The most distinctive feature of this site was a tryptophan that projected from a glycine-rich strand of the target and was touched by both helices of the binder. The target was a DUF1566 domain-containing protein from Pseudomonas, and the binder was a minibinder of 86 residues. Every structure and every binding effect described here was computed; none was measured at the bench.

Target sequence: MNAQAQGNPLLVAPEIGQVWIGQGGIYLGLRQYPEGLCHLIAAAEDLSGRYAYGDYGKKVEAVSRTDGRANTEILLAREGKHPAAIAAAKLECEGHQDFYLPSIGELHHAWQFAPESFATNWWYWSSSQSSANHAYILDFAGGWLYGYGKYNERLVRPVRRFLQ
Starting binder sequence: MKNLKGMTLKEKMKYISEEAVEELGIKAEIVKAVYDKEFNTVTVYLDSEDDVDHLILTPHNKGPLSVQFAIVFDELEKSEELLEIG

This is the structural model for those sequences.
């Protein structure tokens, strides 16, 4: 049961681009999902290090361009083959353990509405596969999306979402 | 900046695809470009064996082409045609 108490300031969304204290990072705004309209939160910082999407040459079912949680679940089920997804899902922040590797659409949303905390000199992995050999990345310098070889190590910024 | 007046929608889609490839310094040739109405994107497929095998254009890309992108994507979004080049 959702027990959002009236007057709890941790349940009032800040402006987009601001840290939402208690929710695990930077508020990216509202976005429509299969379960309904959700708040989207990016971790406040990139994960330390670089990670491959993983499993180059193998076609997987993580093909949603909009639902990184669904994609991440698929990638995690594959026995350690997807380092970027594993790293994103391990994040625990402010009591939240439901972080995932964002879809390309979720990364593009971050670029459109709250790009300032993201690096512009390295690319970010999404969870969204484009082919057996490639998955999507986002380049925050100009909002460019590329199909990119799964063996390359790039940045990961985990996200999480919850119903408004 | 090229004036888009007088181009067909297919010609406009080709134009923004070619200009984006040139702007980003991508040396591969365009194999095809496909408009996706569900996501309002153009996917530009490249003949590269390198790490990058396609580029996705959106109406929001920043840079010197942003006005042309906005114009062409507005027309693409309103079109009922299935649009592919290549």
């Amino acid at each position: 049961m959702n027990a959002q108490a009236q007057g709890n300031p941790l349940l009032v969304a800040p402006e987009i681009g601001q840290v939402w204290i208690g929710q695990g990072g930077i508020y990216l705004g509202l976005r429509q999902y299969p379960e309904g309209l959700c708040h989207l939160i990016a971790a406040a910082e990139d994960l330390s290090g670089r990670y491959a999407y993983g499993d180059y040459g193998k076609k997987v079912e993580a093909v949603s361009r909009t639902d990184g949680r669904a994609n991440t679940e698929i990638l995690l089920a594959r026995e350690g083959k997807h380092p970027a997804a594993i790293a994103a899902a391990k994040l625990e922040c402010e009591g939240h353990q439901d972080f995932y590797l964002p879809s390309i659409g979720e990364l593009h949303h971050a670029w459109q509405f709250a790009p300032e905390s993201f690096a512009t000199n390295w690319w970010y992995w999404s969870s969204s596969q484009s082919s057996a050999n490639h998955a999507y990345i986002l380049d925050f310098a100009g909002g460019w999306l590329y199909g990119y070889g799964k063996y390359n190590e790039r940045l990961v910024r985990p996200v999480r979402r919850f119903l408004q | 900046m090229k004036n888009l007046k007088g181009m067909t929608l297919k010609e406009k889609m080709k134009y923004i695809s070619e200009e984006a490839v040139e702007e980003l310094g991508i040396k591969a040739e365009i194999v095809k470009a496909v408009y996706d109405k569900e996501f309002n994107t153009v996917t530009v497929y490249l003949d590269s064996e390198d790490d990058v095998d396609h580029l996705i254009l959106t109406p929001h890309n920043k840079g010197p082409l942003s006005v042309q992108f906005a114009i062409v994507f507005d027309e693409l979004e309103k079109s009922e045609e299935l649009l592919e080049i290549g």

The tryptophan was Trp144 of the target. In the starting model, binder residues Ala20 and Leu24 on the first helix, Leu55 on the third strand, Asn61 in a loop and Phe69 on the second helix all lay against it. Binder residues 53, 54 and 56 paired backbone to backbone with target residues Gly147 and Leu145, extending the sheet. Around this core, the binder's Val52 sat among target aromatics Trp123, Tyr146 and Tyr148, Asp51 and Asp53 reached target His134, and His60 faced target residues His108, Trp111 and Gln112. Each variant below was built on the current lead, which at first was the starting design.

The first variant carried H60E, in a binder loop. His60 had touched the target's His108, Trp111 and Gln112, with a hydrogen bond to Gln112. Modelled in complex with the target, the H60E variant was seemingly no different as a binder, and the lead stayed as it was. Glu60 kept only Trp111, and His54 elsewhere in the binder lost its contact with Gly147. The lost contacts were probably worth little in this model.

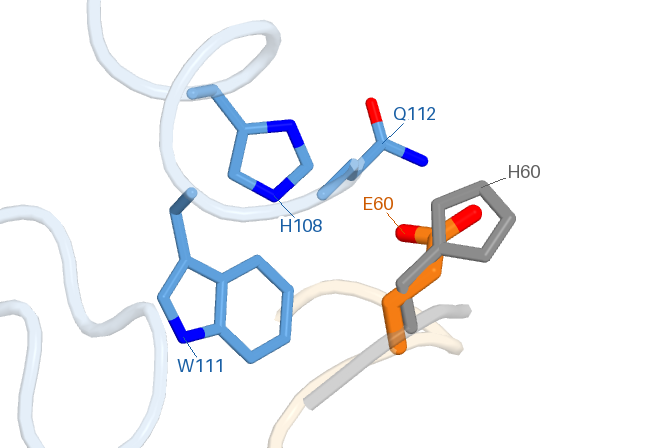
The H60E edit, with the old side chain in gray, the new one in orange and target residues His108, Trp111 and Gln112 in blue. Each close-up shows one of several predicted models, with close polar atoms joined by dashes; the description keeps to bonds found in a majority of the models.

The next variant carried I56L, on the binder's third strand. Ile56 had rested on the target's Tyr136 and Leu145 while pairing with Leu145 through the backbone. Relative to the current lead, I56L was predicted to make an equivalent binder, and it was not carried forward. Leu56 kept all of these contacts and added Arg65, to which the binder's Thr41 also gained a hydrogen bond. The two side chains are similar in size and equally greasy, which probably explains the tie.

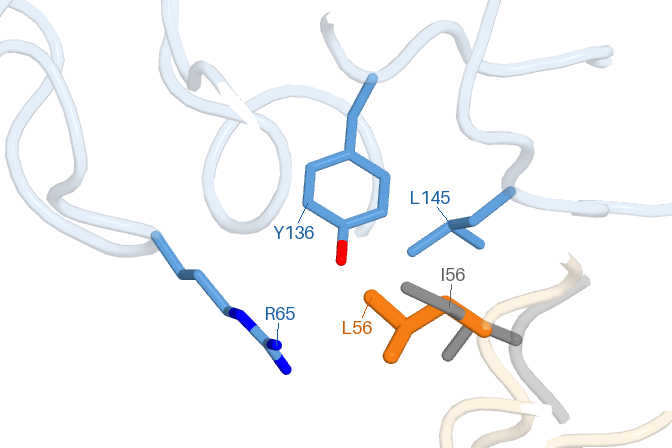
The I56L edit beside target residues Arg65, Tyr136 and Leu145.

N61T followed, in the loop after the third strand. The Asn61 side chain had hydrogen-bonded to the backbone of the target's Gly143 and lain against Trp144. The read on N61T was probably no real difference in predicted affinity, so the lead was unchanged. Thr61 kept Trp144 but not the hydrogen bond. Threonine is also small, polar and uncharged, which may be why the swap was tolerated.

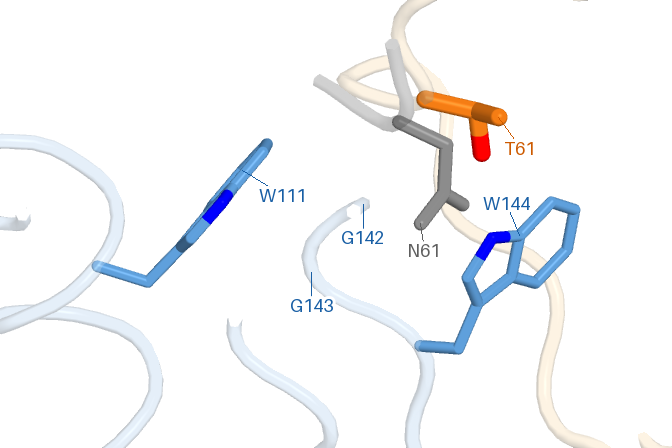
The N61T edit near target residues Trp111, Gly142, Gly143 and Trp144.

L55N changed a strand residue whose side chain had sat against the target's Trp144 and Tyr146. Modelled in complex with the target, the L55N variant was seemingly a weaker binder, and it was set aside. Asn55 could not be placed reliably, so its new contacts cannot be read. A likely reason is that a polar amide is a poor substitute for a greasy side chain between two aromatic rings.

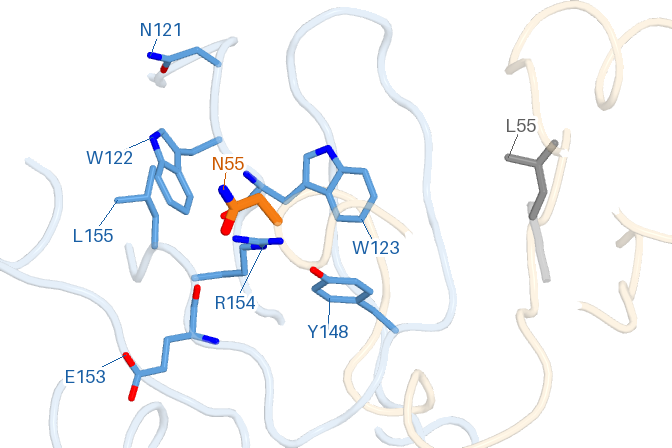
The L55N edit, laid onto the earlier design's pose, with target residues including Trp122, Trp123 and Tyr148.

The next variant combined V52I with H60E. Val52, in the loop leading into the third strand, had touched the target's Trp123, Tyr146 and Tyr148; His60 had the contacts described earlier. Relative to the current lead, the pair made the binder a better one by prediction, and both edits were carried forward. Ile52 touched the same three aromatics, and Glu60 again kept only Trp111. H60E alone had made no difference, so the gain may have come from the larger isoleucine, although this variant did not separate the two.

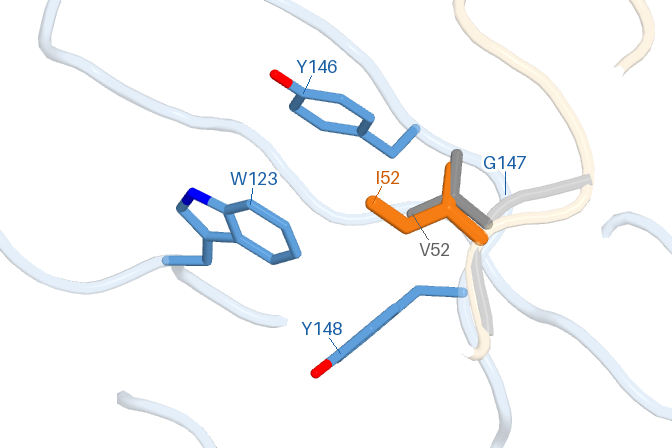
The V52I edit among target residues Trp123, Tyr146, Gly147 and Tyr148.

F69R changed the second helix, where Phe69 had lain against the target's Trp144. The read on F69R was probably a gain in predicted affinity, and it joined the lead. Arg69 touched the same tryptophan. The flat, positively charged end of arginine can sit favorably on an aromatic ring, which may account for the improvement.

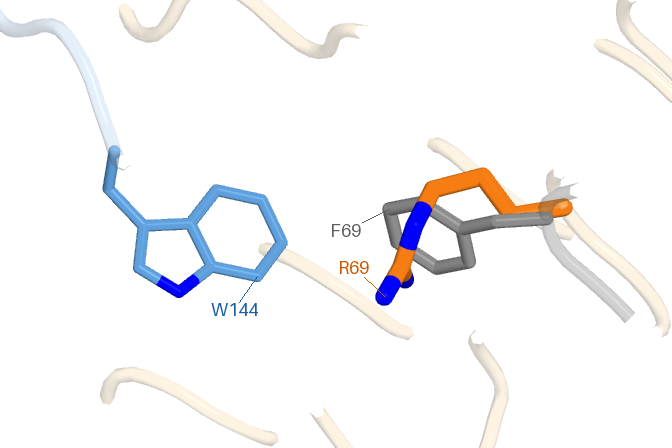
The F69R edit at target residue Trp144.

N61D returned to the loop position where threonine had been tried. In the current lead, the Asn61 side chain hydrogen-bonded to the backbone of both Gly142 and Gly143 of the target and rested on Trp144. Modelled in complex with the target, the N61D variant was seemingly a much weaker binder, and it was rejected. Asp61 had no dependable placement. It is close to asparagine in size, so its negative charge is the likely problem.

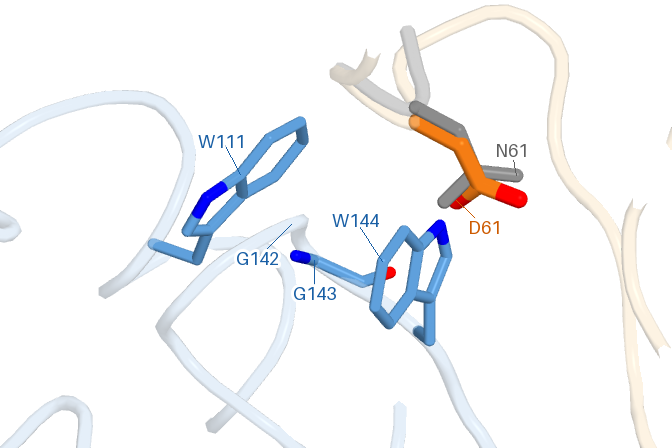
The N61D edit near target residues Trp111, Gly142, Gly143 and Trp144.

I52V put the starting residue back at position 52 while leaving the rest of the lead intact. Ile52 had touched the target's Trp123, Tyr146 and Tyr148. Relative to the current lead, I52V made a poorer binder by prediction, and isoleucine stayed. Val52 touched the same three residues, so the contact list does not separate the two. The smaller side chain probably filled the aromatic pocket less well, which supports crediting V52I with at least part of the earlier gain.

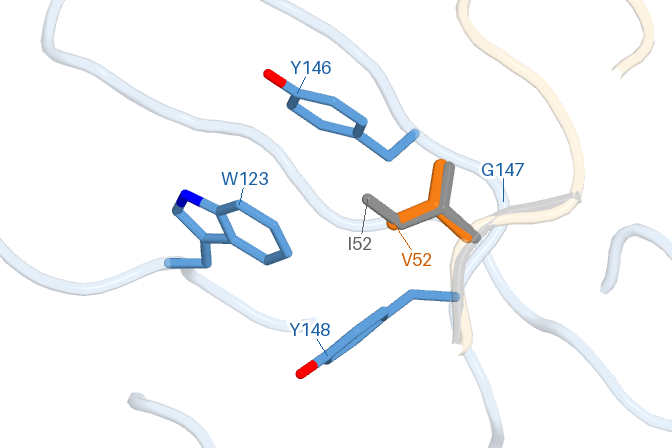
The I52V edit among target residues Trp123, Tyr146, Gly147 and Tyr148.

D53H altered the third strand, where Asp53 had hydrogen-bonded to the target's His134, lain against it and paired with Gly147 through the backbone. The read on D53H was probably a loss in predicted affinity, and aspartate was kept. His53 still touched His134 and paired with Gly147, but the hydrogen bond to His134 was gone, as was the backbone pairing of the binder's Asp51 with Gly149. The loss of a negative charge beside the target's histidine probably contributed.

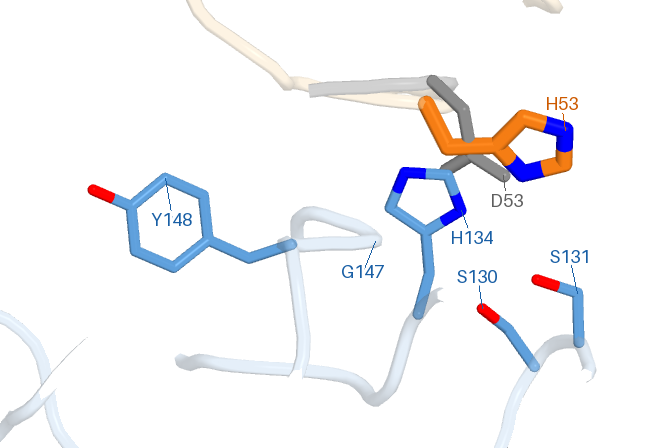
The D53H edit near target residues Ser130, Ser131, His134, Gly147 and Tyr148.

The following variant combined F39I and D53I. Phe39, in a binder loop, had covered the target's Arg65, while Asp53 had its contacts with His134 and Gly147. Modelled in complex with the target, the double variant was seemingly a far weaker binder, and neither edit was kept. Neither new side chain was placed reliably. Isoleucine cannot replace the charge or hydrogen bond of Asp53, but the share of the loss due to each edit remains unknown.

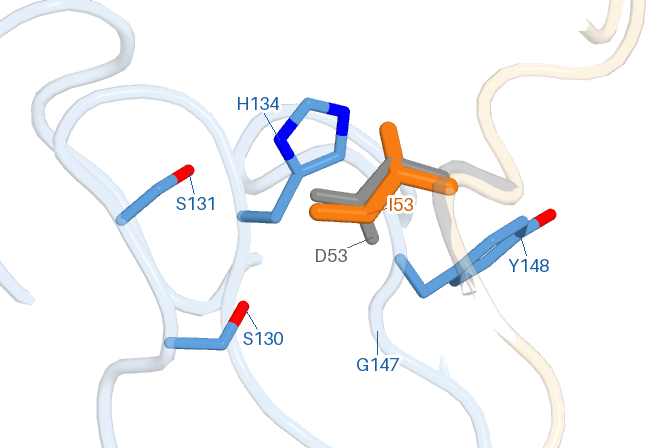
The D53I edit near target residues Ser130, Ser131, His134, Gly147 and Tyr148.

N61I tested a greasy side chain at position 61, where Asn61 still bonded to the backbone of the target's Gly142 and Gly143 and touched Trp144. Relative to the current lead, N61I made a far poorer binder by prediction, and asparagine stayed. Ile61 kept Trp144 but lost both hydrogen bonds. Contact with the tryptophan was evidently not enough in the model; the likely lack is polarity, which threonine had retained.

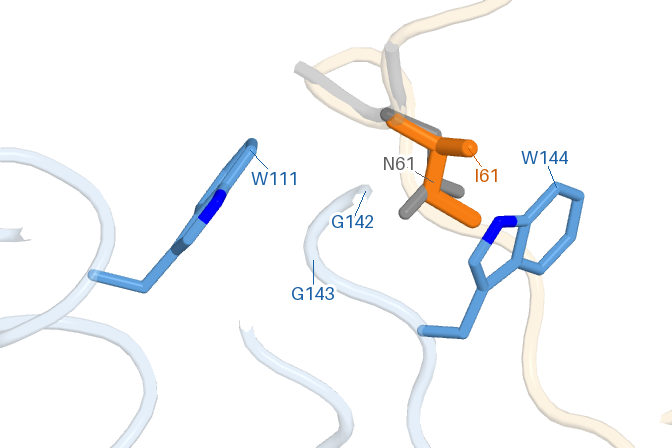
The N61I edit near target residues Trp111, Gly142, Gly143 and Trp144.

R69K exchanged one positive charge for another on the second helix, where Arg69 had rested on the target's Trp144. The read on R69K was probably a large loss in predicted affinity, and arginine was retained. Lys69 held no steady contact with the target, and the binder's Asn61 lost its hydrogen bond to the backbone of Gly142. Charge alone therefore seems insufficient; lysine lacks arginine's broad, flat end.

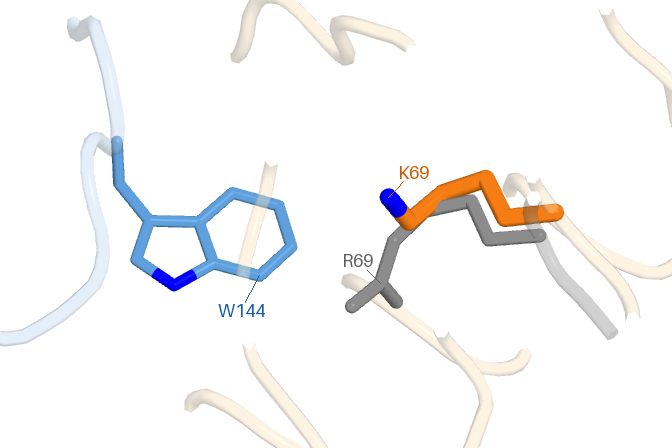
The R69K edit at target residue Trp144.

The next variant joined L24F to H54W. Leu24, on the first helix, had touched the target's Trp144 and Tyr146. His54, on the third strand, had hydrogen-bonded to Tyr136, lain against Tyr136 and Gly147, and paired with Gly147 through the backbone. Modelled in complex with the target, the double variant was seemingly a far weaker binder, and it was dropped. Neither new side chain had a trustworthy position. Both were bulkier, so crowding is possible, but the two effects cannot be separated.

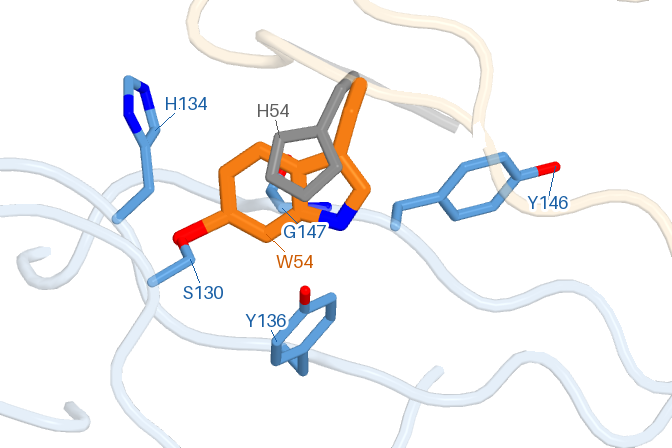
The H54W edit near target residues Ser130, His134, Tyr136, Tyr146 and Gly147.

D51N and I52T came together in the loop before the third strand. Asp51 had touched the target's Tyr148, hydrogen-bonded to Tyr151 and paired with Gly149 through the backbone; Ile52 had sat among Trp123, Tyr146 and Tyr148. Relative to the current lead, the pair made a far poorer binder by prediction, and the lead was unchanged. Asn51 kept its contacts and added a hydrogen bond to Asn152, whereas Thr52 kept only Tyr146. The small, polar threonine is the likelier culprit, though neither edit was tested alone.

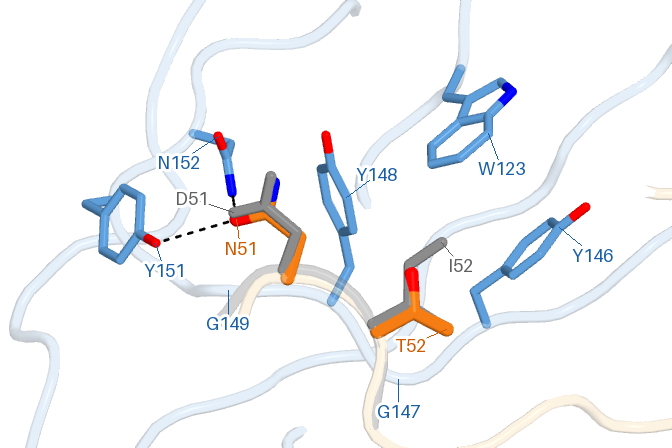
The D51N and I52T edits near target residues including Trp123, Tyr146, Tyr148, Tyr151 and Asn152.

H54E revisited the strand position where His54 had bonded to and lain against the target's Tyr136, touched Gly147 and paired with it through the backbone. The read on H54E was probably a gain in predicted affinity, and the edit was adopted. Glu54 kept the hydrogen bond and contact with Tyr136 and the backbone pairing, losing only the side-chain contact with Gly147. These contacts do not explain the improvement.

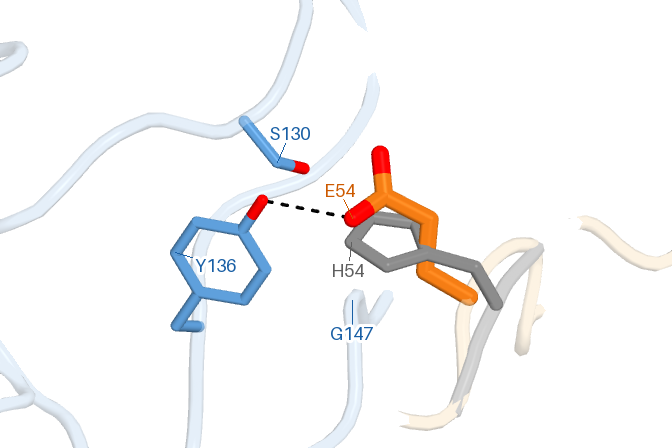
The H54E edit near target residues Ser130, Tyr136 and Gly147.

This H54E variant was the overall best. It differed from the starting design by V52I, H54E, H60E and F69R, and was predicted to be a far better binder.

Final binder sequence: MKNLKGMTLKEKMKYISEEAVEELGIKAEIVKAVYDKEFNTVTVYLDSEDDIDELILTPENKGPLSVQRAIVFDELEKSEELLEIG

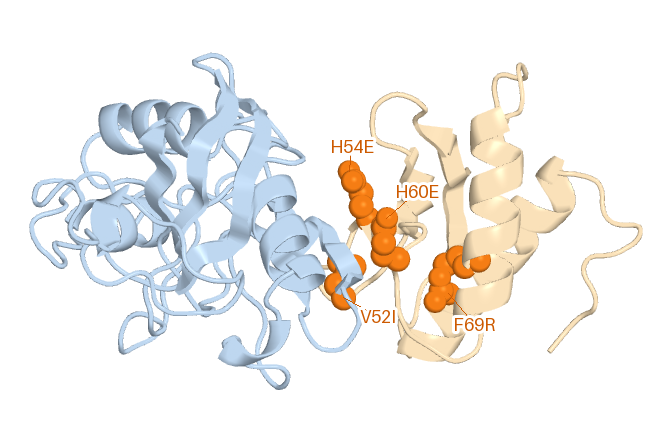
The whole final complex, with the target in pale blue, the binder in pale orange and the side chains that differ from the start as orange spheres.

Taken together, the predictions favored a binder that surrounds the target's Trp144 while pairing a strand with its glycine-rich edge. Position 69 wanted arginine against that tryptophan: phenylalanine was weaker and lysine much weaker. Position 55 wanted a greasy side chain such as leucine, not asparagine. Position 52, facing Trp123, Tyr146 and Tyr148, favored isoleucine over valine; threonine appeared only in a failed pair, so its own cost is uncertain. At position 56, isoleucine and leucine served equally well.

Polar positions were more exacting. Position 61 favored a small, uncharged polar side chain: asparagine was kept and threonine matched it in the starting design, while aspartate and isoleucine were both predicted to cost a great deal. Position 53 favored aspartate beside His134; histidine was worse, and isoleucine failed in company with F39I. Position 54 favored glutamate over histidine, with tryptophan suspect but tested only alongside L24F. Position 60 accepted histidine or glutamate about equally in the starting design. The roles of Phe39, Leu24 and Asp51 were never isolated, so keeping them is the cautious choice. What the predictions advise against is a charge-only replacement for arginine at 69, a negative or purely greasy side chain at 61, and a polar one at 55.